The target was the bacterial hydrogenase maturation factor HypA.

Target sequence: MHEMGIAMQIAEIAAAAIPADMAGKRVERVRLRVGRLSAVVSASLRFCFDVVARDTPLANAVLDIEEIPVTAVCDDCGHQWTADQPHFICPRCNGGAVRILSGRELEVTAIEIEE

Starting nanobody, numbered sequentially: DVQLVESGGGLVQPGGSLRLSCAASGFTSSINAMGWFRQAPGKEREFIGGINLKYGLGYYAVSVKGRFTISRDNSKNTLYLQMNSLRPEDTAVYYCAASTGPMFIRASEVDYWGQGTLVTVSS

This is the structural model for those sequences.
């Protein structure tokens, strides 16, 4: 399962990010940015994370996912928009010189550790 | 054997932007993670951020949160570091790093280092 492998890597990264002087403390939250073009289903990722986090310092940690929309810019006319469809034609000038600005993100951006 | 070659360093004003590149060559199929460290004068190497190459999963040090972005080209042999909103404290030699393990945060976990590229942020 694609999301299971990603969840395992998130858990490994989050656990390794715990500072040495905070060893033994529990992780309360893991923050992610997930783009709509990443092919990751957020609900599936949350489920997989809850499974892999059992019996680790990440048990019961909240997986906080910021979903990032697909945004694009037309290199011909400079128009920027949120793309809802897989075809990329500028809605202003009907040109095909479209460049993707966001939507491919898959990042762990923070962990929050109990005090 | 794996070789990492950084480029793109230089002088930039505070608030400016710079993009560093790291070209990986050699036995790159053994590499599972890549990332960046930096070393300011008189200090130890500091982790900036990394990416797991299998899933494209990125992660960053708190000191650069929101300002730096790691990406790679479609061939997966070139890693980029986009640095925005640069500050004088970002002045350092920037090193590309790679590991056969799935991730790294500490310098001791890195298997291959580049030679470094100097970034100077000065008003």
């Amino acid at each position: 399962m694609h999301e299971m492998g990603i969840a395992m890597q998130i858990a490994e990264i989050a656990a390794a990010a715990i500072p040495a002087d905070m060893a033994g403390k529990r992780v309360e939250r893991v923050r992610l940015r997930v783009g709509r073009l990443s092919a990751v289903v957020s609900a599936s990722l949350r489920f997989c994370f809850d499974v892999v986090a059992r019996d680790t310092p990440l048990a019961n940690a909240v997986l906080d996912i910021e979903e990032i929309p697909v945004t694009a810019v037309c290199d011909d006319c400079g128009h920027q928009w949120t793309a809802d469809q897989p075809h990329f034609i500028c809605p202003r000038c009907n040109g095909g010189a479209v460049r993707i600005l966001s939507g491919r993100e898959l990042e762990v951006t923070a962990i929050e550790i109990e005090e | 054997d794996v070789q990492l070659v950084e480029s793109g360093g230089g002088l930039v004003q505070p608030g400016g932007s710079l993009r560093l590149s790291c070209a990986a060559s050699g036995f790159t199929s053994s590499i599972n993670a890549m990332g960046w460290f930096r070393q300011a004068p008189g200090k130890e190497r500091e982790f900036i951020g990394g990416i797991n190459l299998k899933y494209g999963l990125g992660y960053y040090a708190v000191s650069v949160k929101g300002r730096f972005t790691i990406s790679r080209d479609n061939s997966k042999n070139t890693l980029y570091l986009q640095m925005n909103s640069l500050r004088p404290e970002d002045t350092a030699v920037y090193y590309c790093a790679a590991s056969t393990g799935p991730m790294f945060i500490r310098a001791s976990e890195v298997d291959y280092w580049g030679q470094g590229t100097l970034v100077t942020v000065s008003s």

All structures, and all gains or losses in binding, were computed rather than measured.

## Mutant 1: I105E

The first substitution put glutamate at I105, a CDR3 residue of the binder that rested on the target's A16 and A17. The mutant was predicted to fall far short of the starting design, which remained the baseline. It had no reliable pose, perhaps because a carboxylate was a poor partner for two alanine methyl groups on a helix that also carried the acidic E12.

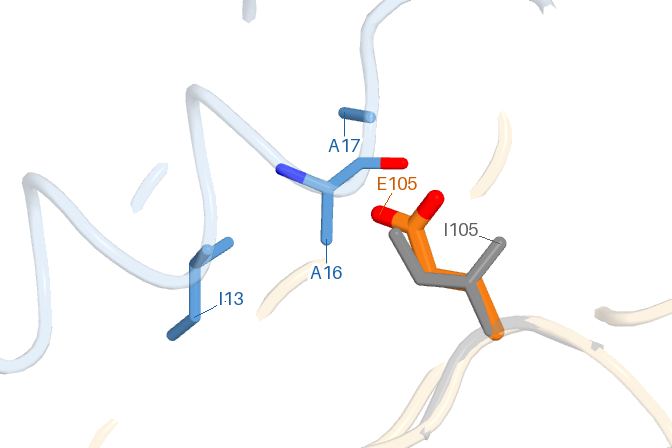
I105E laid onto the baseline pose, with the old side chain in gray, the new one in orange, and target I13, A16 and A17 in blue. These views use one predicted model apiece and draw its polar contacts as dashes; the text follows the consensus of the predictions, so the two can differ.

## Mutant 2: L57I

In CDR2, the binder's L57 lay against target helix residues Q9, I10 and I13 and strand residues L106 and E107. The L57I variant was expected to bind less strongly, and it could not be placed with confidence. Isoleucine is as large as leucine and similarly hydrophobic, so the likely problem was shape, with its branch sitting closer to the backbone.

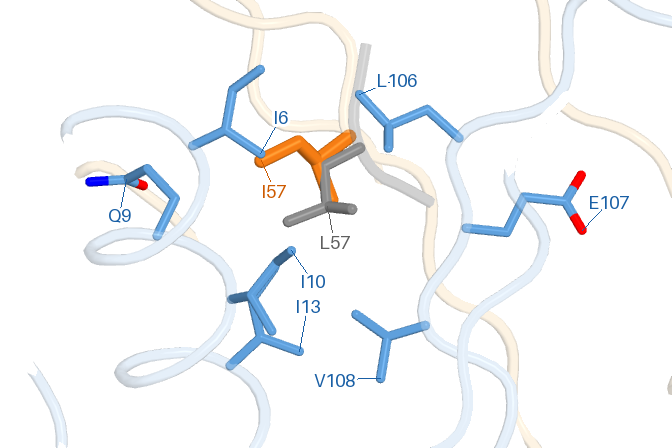
L57I among target I6, Q9, I10, I13, L106, E107 and V108.

## Mutant 3: Y59M

Methionine replaced the binder's Y59, a CDR2 residue in contact with target I13. Its predicted affinity came out behind the baseline's. No dependable complex emerged, but a flexible chain may have covered I13 less well than a flat aromatic ring.

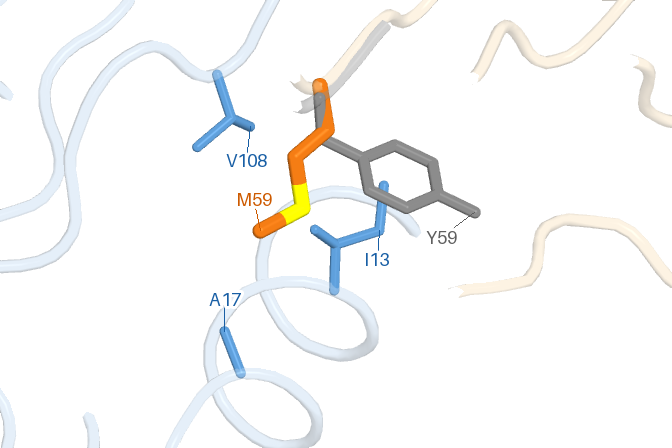
Y59M near target I13, A17 and V108.

## Mutant 4: R106L

The binder's R106, in CDR3, only grazed target A16. With R106L, the binder was modelled to hold the target less strongly. The pose was uncertain, and so slight an original contact did not explain the loss.

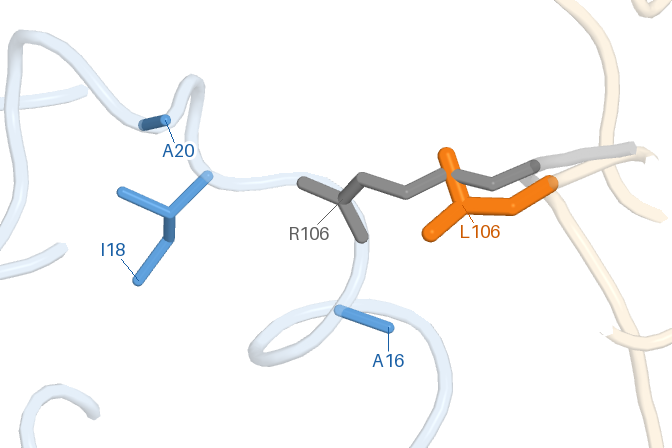
Binder substitution R106L beside target A16, I18 and A20.

## Mutant 5: L57Q

Glutamine took the place of the binder's L57, which spanned the target helix at Q9, I10 and I13 and the strand at L106 and E107. In the prediction, this mutant underperformed the baseline by a wide margin. No convincing pose was found. An amide among these largely nonpolar side chains would probably give up its hydrogen bonds to water without finding good replacements.

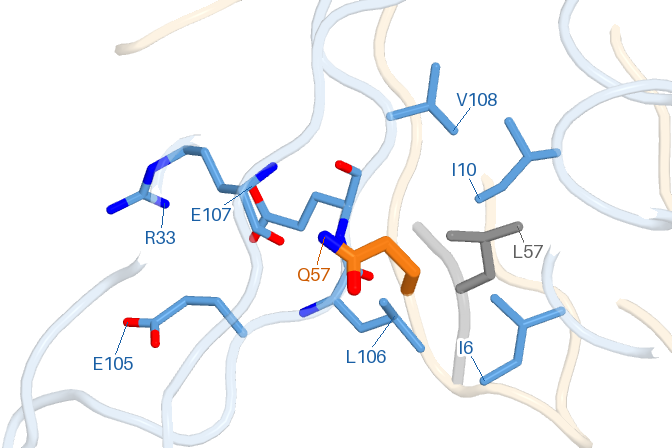
L57Q overlaid on the baseline pose, with target residues including I6, I10, L106, E107 and V108.

## Mutant 6: M103F

The binder's M103, in CDR3, sat on target E12 and I13. The M103F variant was predicted to bind much more strongly and became the baseline. F103 kept both contacts and reached A16 as well. Elsewhere, the binder's R106 gained a hydrogen bond to the backbone of target A16, while its L57 lost touch with target I13. A bulky hydrophobe with less freedom than methionine probably settled against the helix at a lower cost in flexibility.

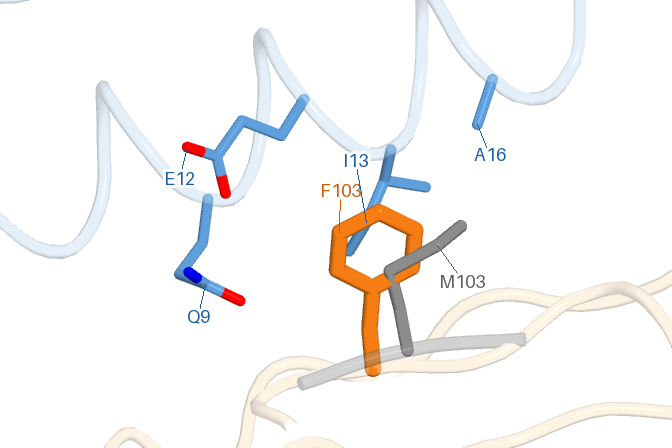
M103F against target Q9, E12, I13 and A16.

## Mutant 7: L57F

With M103F in place, the binder's L57 touched target Q9, I10 and L106, and it was changed to phenylalanine. The computed affinity came out far behind the baseline's. The mutant had no well-defined binding position, and the rigid ring may have been too broad for the space between helix and strand.

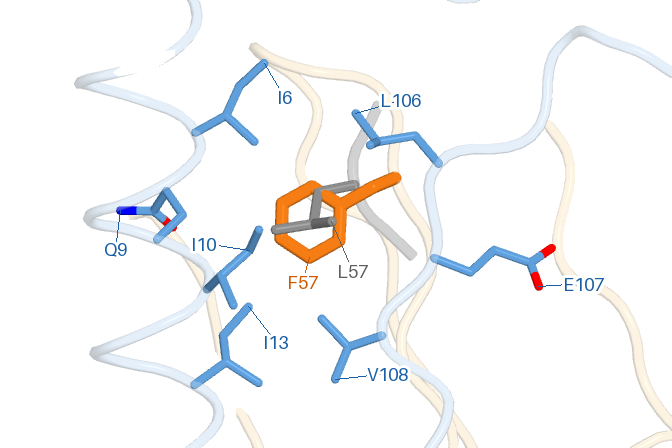
L57F superimposed on the baseline pose, among target I6, Q9, I10, I13 and L106 to V108.

## Mutant 8: N52T

The binder's N52, in CDR2, formed a hydrogen bond to target Q9. With N52T, the binder was expected to hold the target more strongly, and the substitution joined M103F in the baseline. T52 kept a hydrogen bond to Q9 and also packed against it, while the binder's L57 gained contact with target V108. Threonine carries a hydroxyl beside a methyl group, which plausibly let it combine the polar interaction with a closer fit.

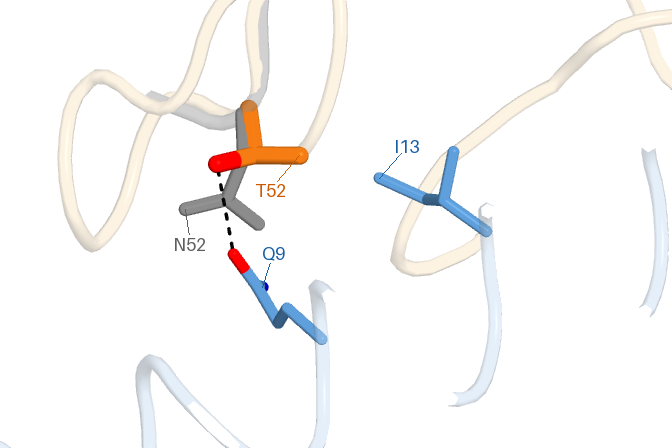
N52T next to target Q9 and I13.

## Mutant 9: L57F

L57F was tested on the baseline carrying N52T and M103F, where the leucine met target Q9, I10, L106, E107 and V108. The mutant was predicted to perform far worse than that baseline. This time a pose was obtained, in which F57 left Q9, kept the other contacts and added target I13 and L32. Touching more residues did not mean fitting better, and the ring may have crowded the groove beside the target strand.

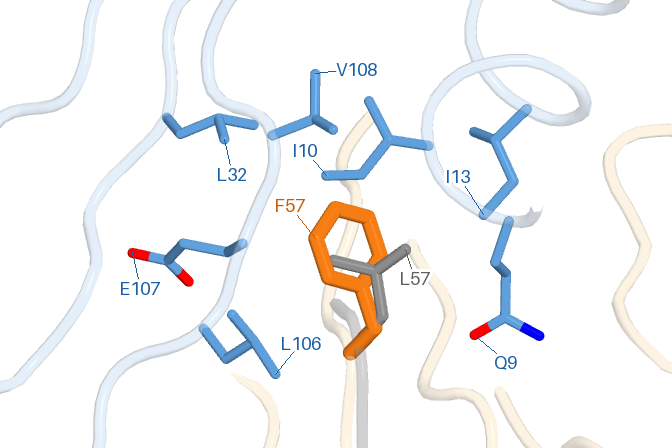
L57F surrounded by target Q9, I10, I13, L32 and L106 to V108.

## Mutant 10: I105P

Proline replaced the binder's I105 over target A16 and A17. The variant was modelled as binding less strongly. P105 made no lasting contact with the target, and the binder's R106 lost its hydrogen bond to A16. The binder's F103 shifted from target E12 to A17, while its P102 picked up E12 and its L57 picked up I13. Proline's restricted backbone probably reshaped CDR3, spreading the effect beyond one side chain.

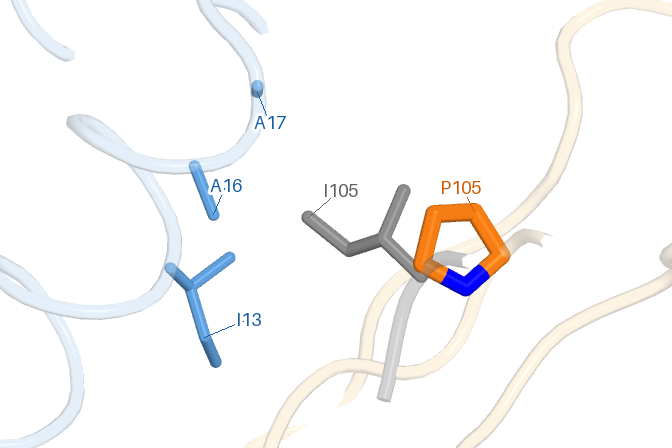
I105P facing target I13, A16 and A17.

## Mutant 11: G58P

The binder's G58, in CDR2, made backbone-to-backbone hydrogen bonds with target L106 and V108. The predicted affinity of G58P fell far below the baseline's. P58 kept the V108 bond and touched target E107, but the L106 bond disappeared, and the binder's L57 came away from target Q9 and I10. New interactions, from binder Y59 to target V108 and from binder R106 to the backbone of target I18, did not compensate. Proline has no amide hydrogen to donate, which likely broke the pairing with the target strand.

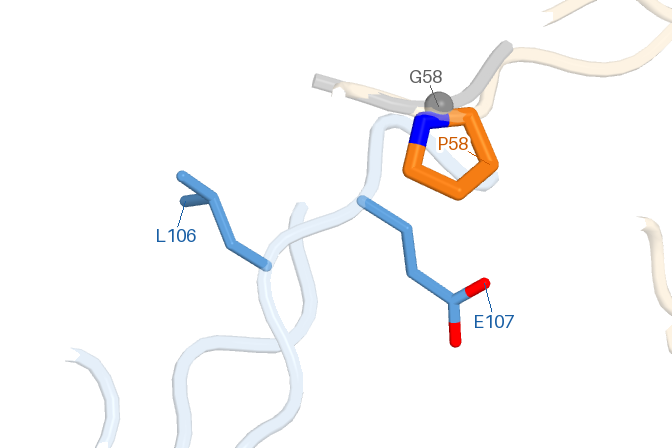
G58P alongside target L106 and E107.

## Mutant 12: F103I

The binder's F103 covered target E12, I13 and A16. With F103I, the binder was computed to bind about as strongly, and the baseline kept phenylalanine. I103 touched E12 and I13 but not A16, while the binder's L57 gained target I13 and its P102 gained target E12. This suggested that a substantial, fairly rigid hydrophobe was enough, with neither aromaticity nor the A16 contact essential.

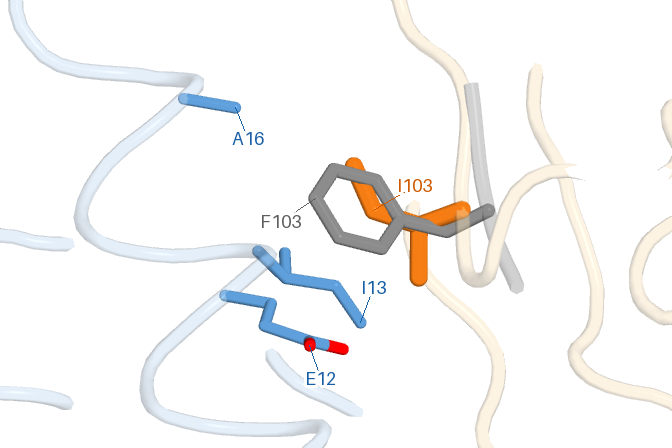
F103I against target E12, I13 and A16.

## Mutant 13: Y55T

Threonine replaced the binder's Y55, a CDR2 residue that lay across target H2, G5, I6 and Q9. The mutant was predicted to underperform the baseline badly, and it gave no trustworthy pose. Target G5 has no side chain and likely left a flat patch on the helix, which a ring could cover but a short, branched residue could not.

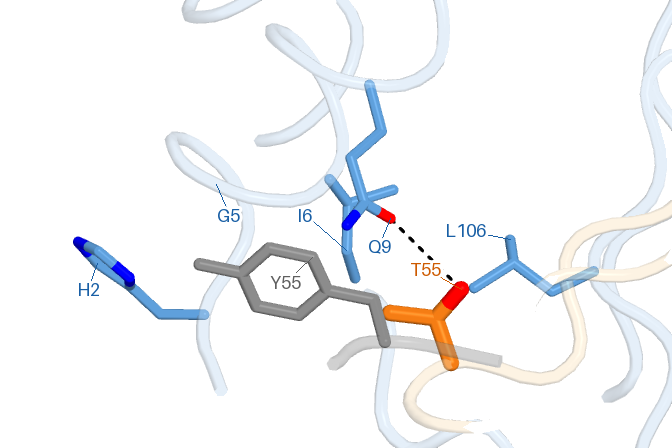
Y55T near target H2, G5, I6, Q9 and L106.

## Mutant 14: Y59D

The binder's Y59, still resting on target I13, was changed to aspartate. This variant was expected to bind much less strongly, and its position on the target was unresolved. Like methionine, aspartate removed the ring, and it probably added the cost of holding a charge beside a nonpolar side chain.

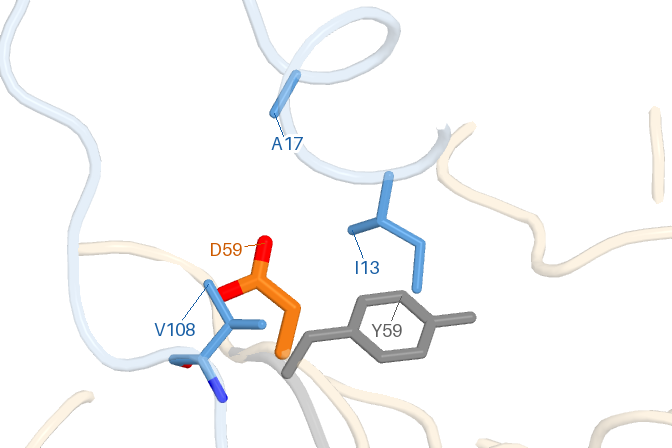
Y59D laid onto the baseline pose, with target I13, A17 and V108.

## Mutant 15: I105R

Arginine was substituted for the binder's I105, which contacted target A16 and A17. The modelled affinity came out about even with the baseline's, and isoleucine was retained. R105 touched only A17. The binder's R106 lost its hydrogen bond to target A16, and its L57 regained target I13. Arginine's long aliphatic stem may have stood in for isoleucine while its charge stayed in solvent, an arrangement less available to the shorter, negative glutamate.

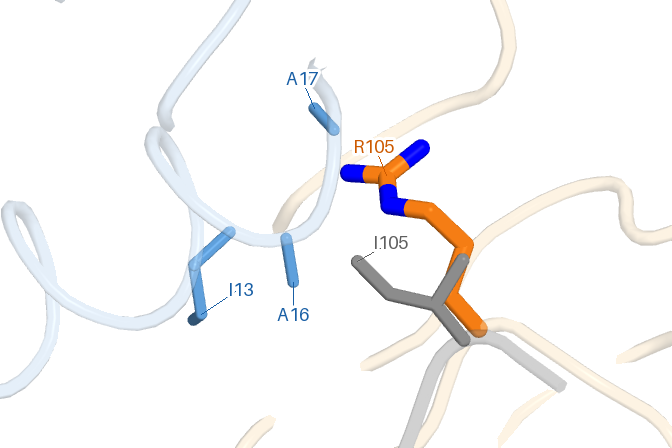
I105R facing target I13, A16 and A17.

## Mutant 16: G58L

The backbone of the binder's G58 paired with target L106 and V108. With G58L, the binder was predicted to hold the target about as strongly, and glycine stayed in the baseline. L58 preserved both hydrogen bonds and added contact with target E107. Taken with G58P, this implied that the position depended on its backbone and had room for a side chain.

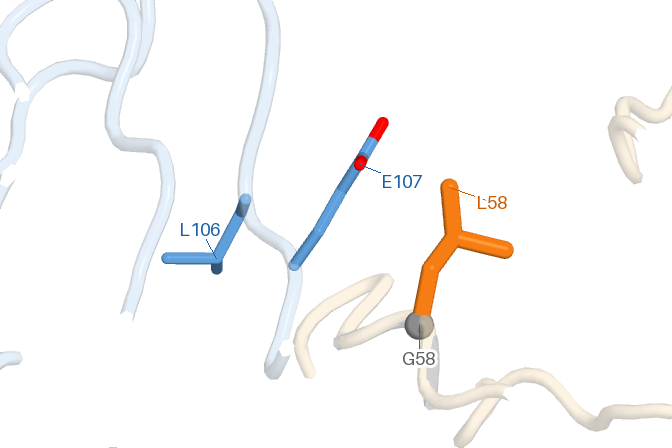
G58L alongside target L106 and E107.

## Mutant 17: F103R

Arginine replaced the binder's F103 on target E12, I13 and A16. The mutant trailed the baseline in computed binding. R103 lay against E12 and I13 and formed a salt bridge with E12, but no longer reached A16, and the binder's L57 picked up I13. Surface salt bridges compete with water, and this one probably did not repay the loss of a hydrophobic cover for I13.

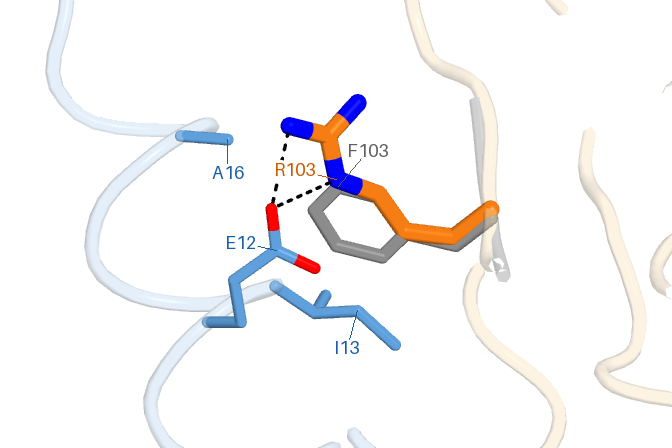
F103R beside target E12, I13 and A16.

## Mutant 18: L57N

The binder's L57, lodged among target Q9, I10, L106, E107 and V108, was changed to asparagine. The variant was predicted to bind far less strongly, and no credible complex was obtained. Asparagine roughly shares leucine's branching pattern, so polarity was the likely cause, as with glutamine.

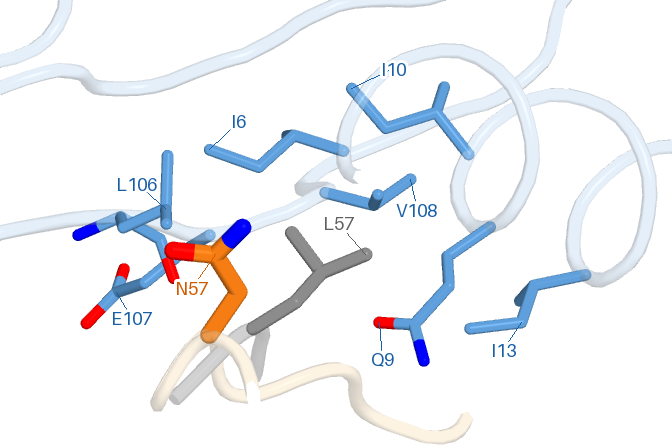
L57N overlaid on the baseline pose, among target I6, Q9, I10, I13 and L106 to V108.

## Mutant 19: F103A

Alanine was substituted for the binder's F103, which contacted target E12, I13 and A16. The predicted affinity came out far behind the baseline's. The binder adopted a different pose, with A103 touching target P19 instead. A lone methyl group was presumably too small to anchor CDR3 at its former place on the helix.

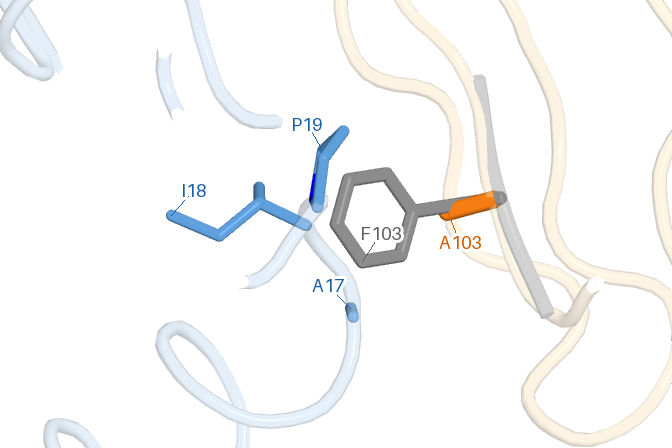
F103A with the earlier binder laid onto the new pose, near target A17, I18 and P19.

## The resulting design

The best design carried N52T and M103F. It was predicted to bind far better than the starting nanobody, with a confidently modelled interface.

Final sequence: DVQLVESGGGLVQPGGSLRLSCAASGFTSSINAMGWFRQAPGKEREFIGGITLKYGLGYYAVSVKGRFTISRDNSKNTLYLQMNSLRPEDTAVYYCAASTGPFFIRASEVDYWGQGTLVTVSS

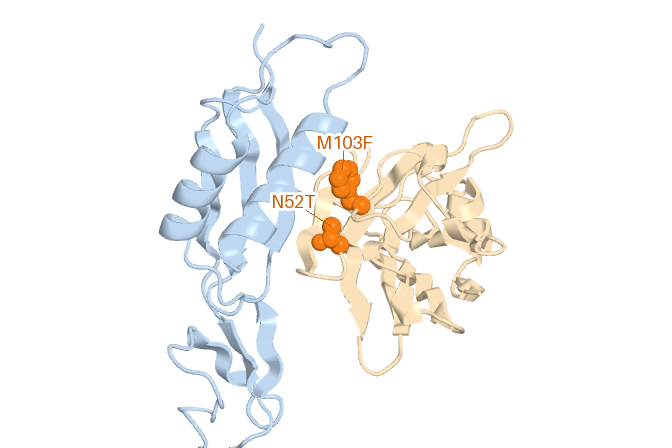
The whole final complex, with the target in pale blue, the binder in pale orange, and the binder's T52 and F103 side chains as orange spheres.

## What the predictions favored

The predictions favored a binder that covered HypA's first helix and paired with the neighboring strand. In CDR2, the binder's L57 bridged the two and was the best side chain tested there, ahead of its isomer, an aromatic ring and both amides. Binder position 58 appeared to need a backbone able to hydrogen-bond with target L106 and V108, which glycine and leucine both supplied. Tyrosine was preferred at binder position 55, over the start of the helix, and at 59, against target I13. At 52, threonine offered target Q9 both a hydrogen bond and packing. The framework residue Y60 touched target E107 but was never varied.

In CDR3, position 103 did best with a bulky hydrophobe, phenylalanine or isoleucine, over target E12 and I13. Binder position 105 accepted isoleucine or arginine near target A17, and 106 fared better as arginine than as leucine.

The models disfavored proline at binder positions 58 and 105, acidic residues at 59 and 105, and small side chains at 55 and 103. Extra contacts or a new salt bridge did not improve predicted binding when they came at the expense of a well-fitting hydrophobic side chain.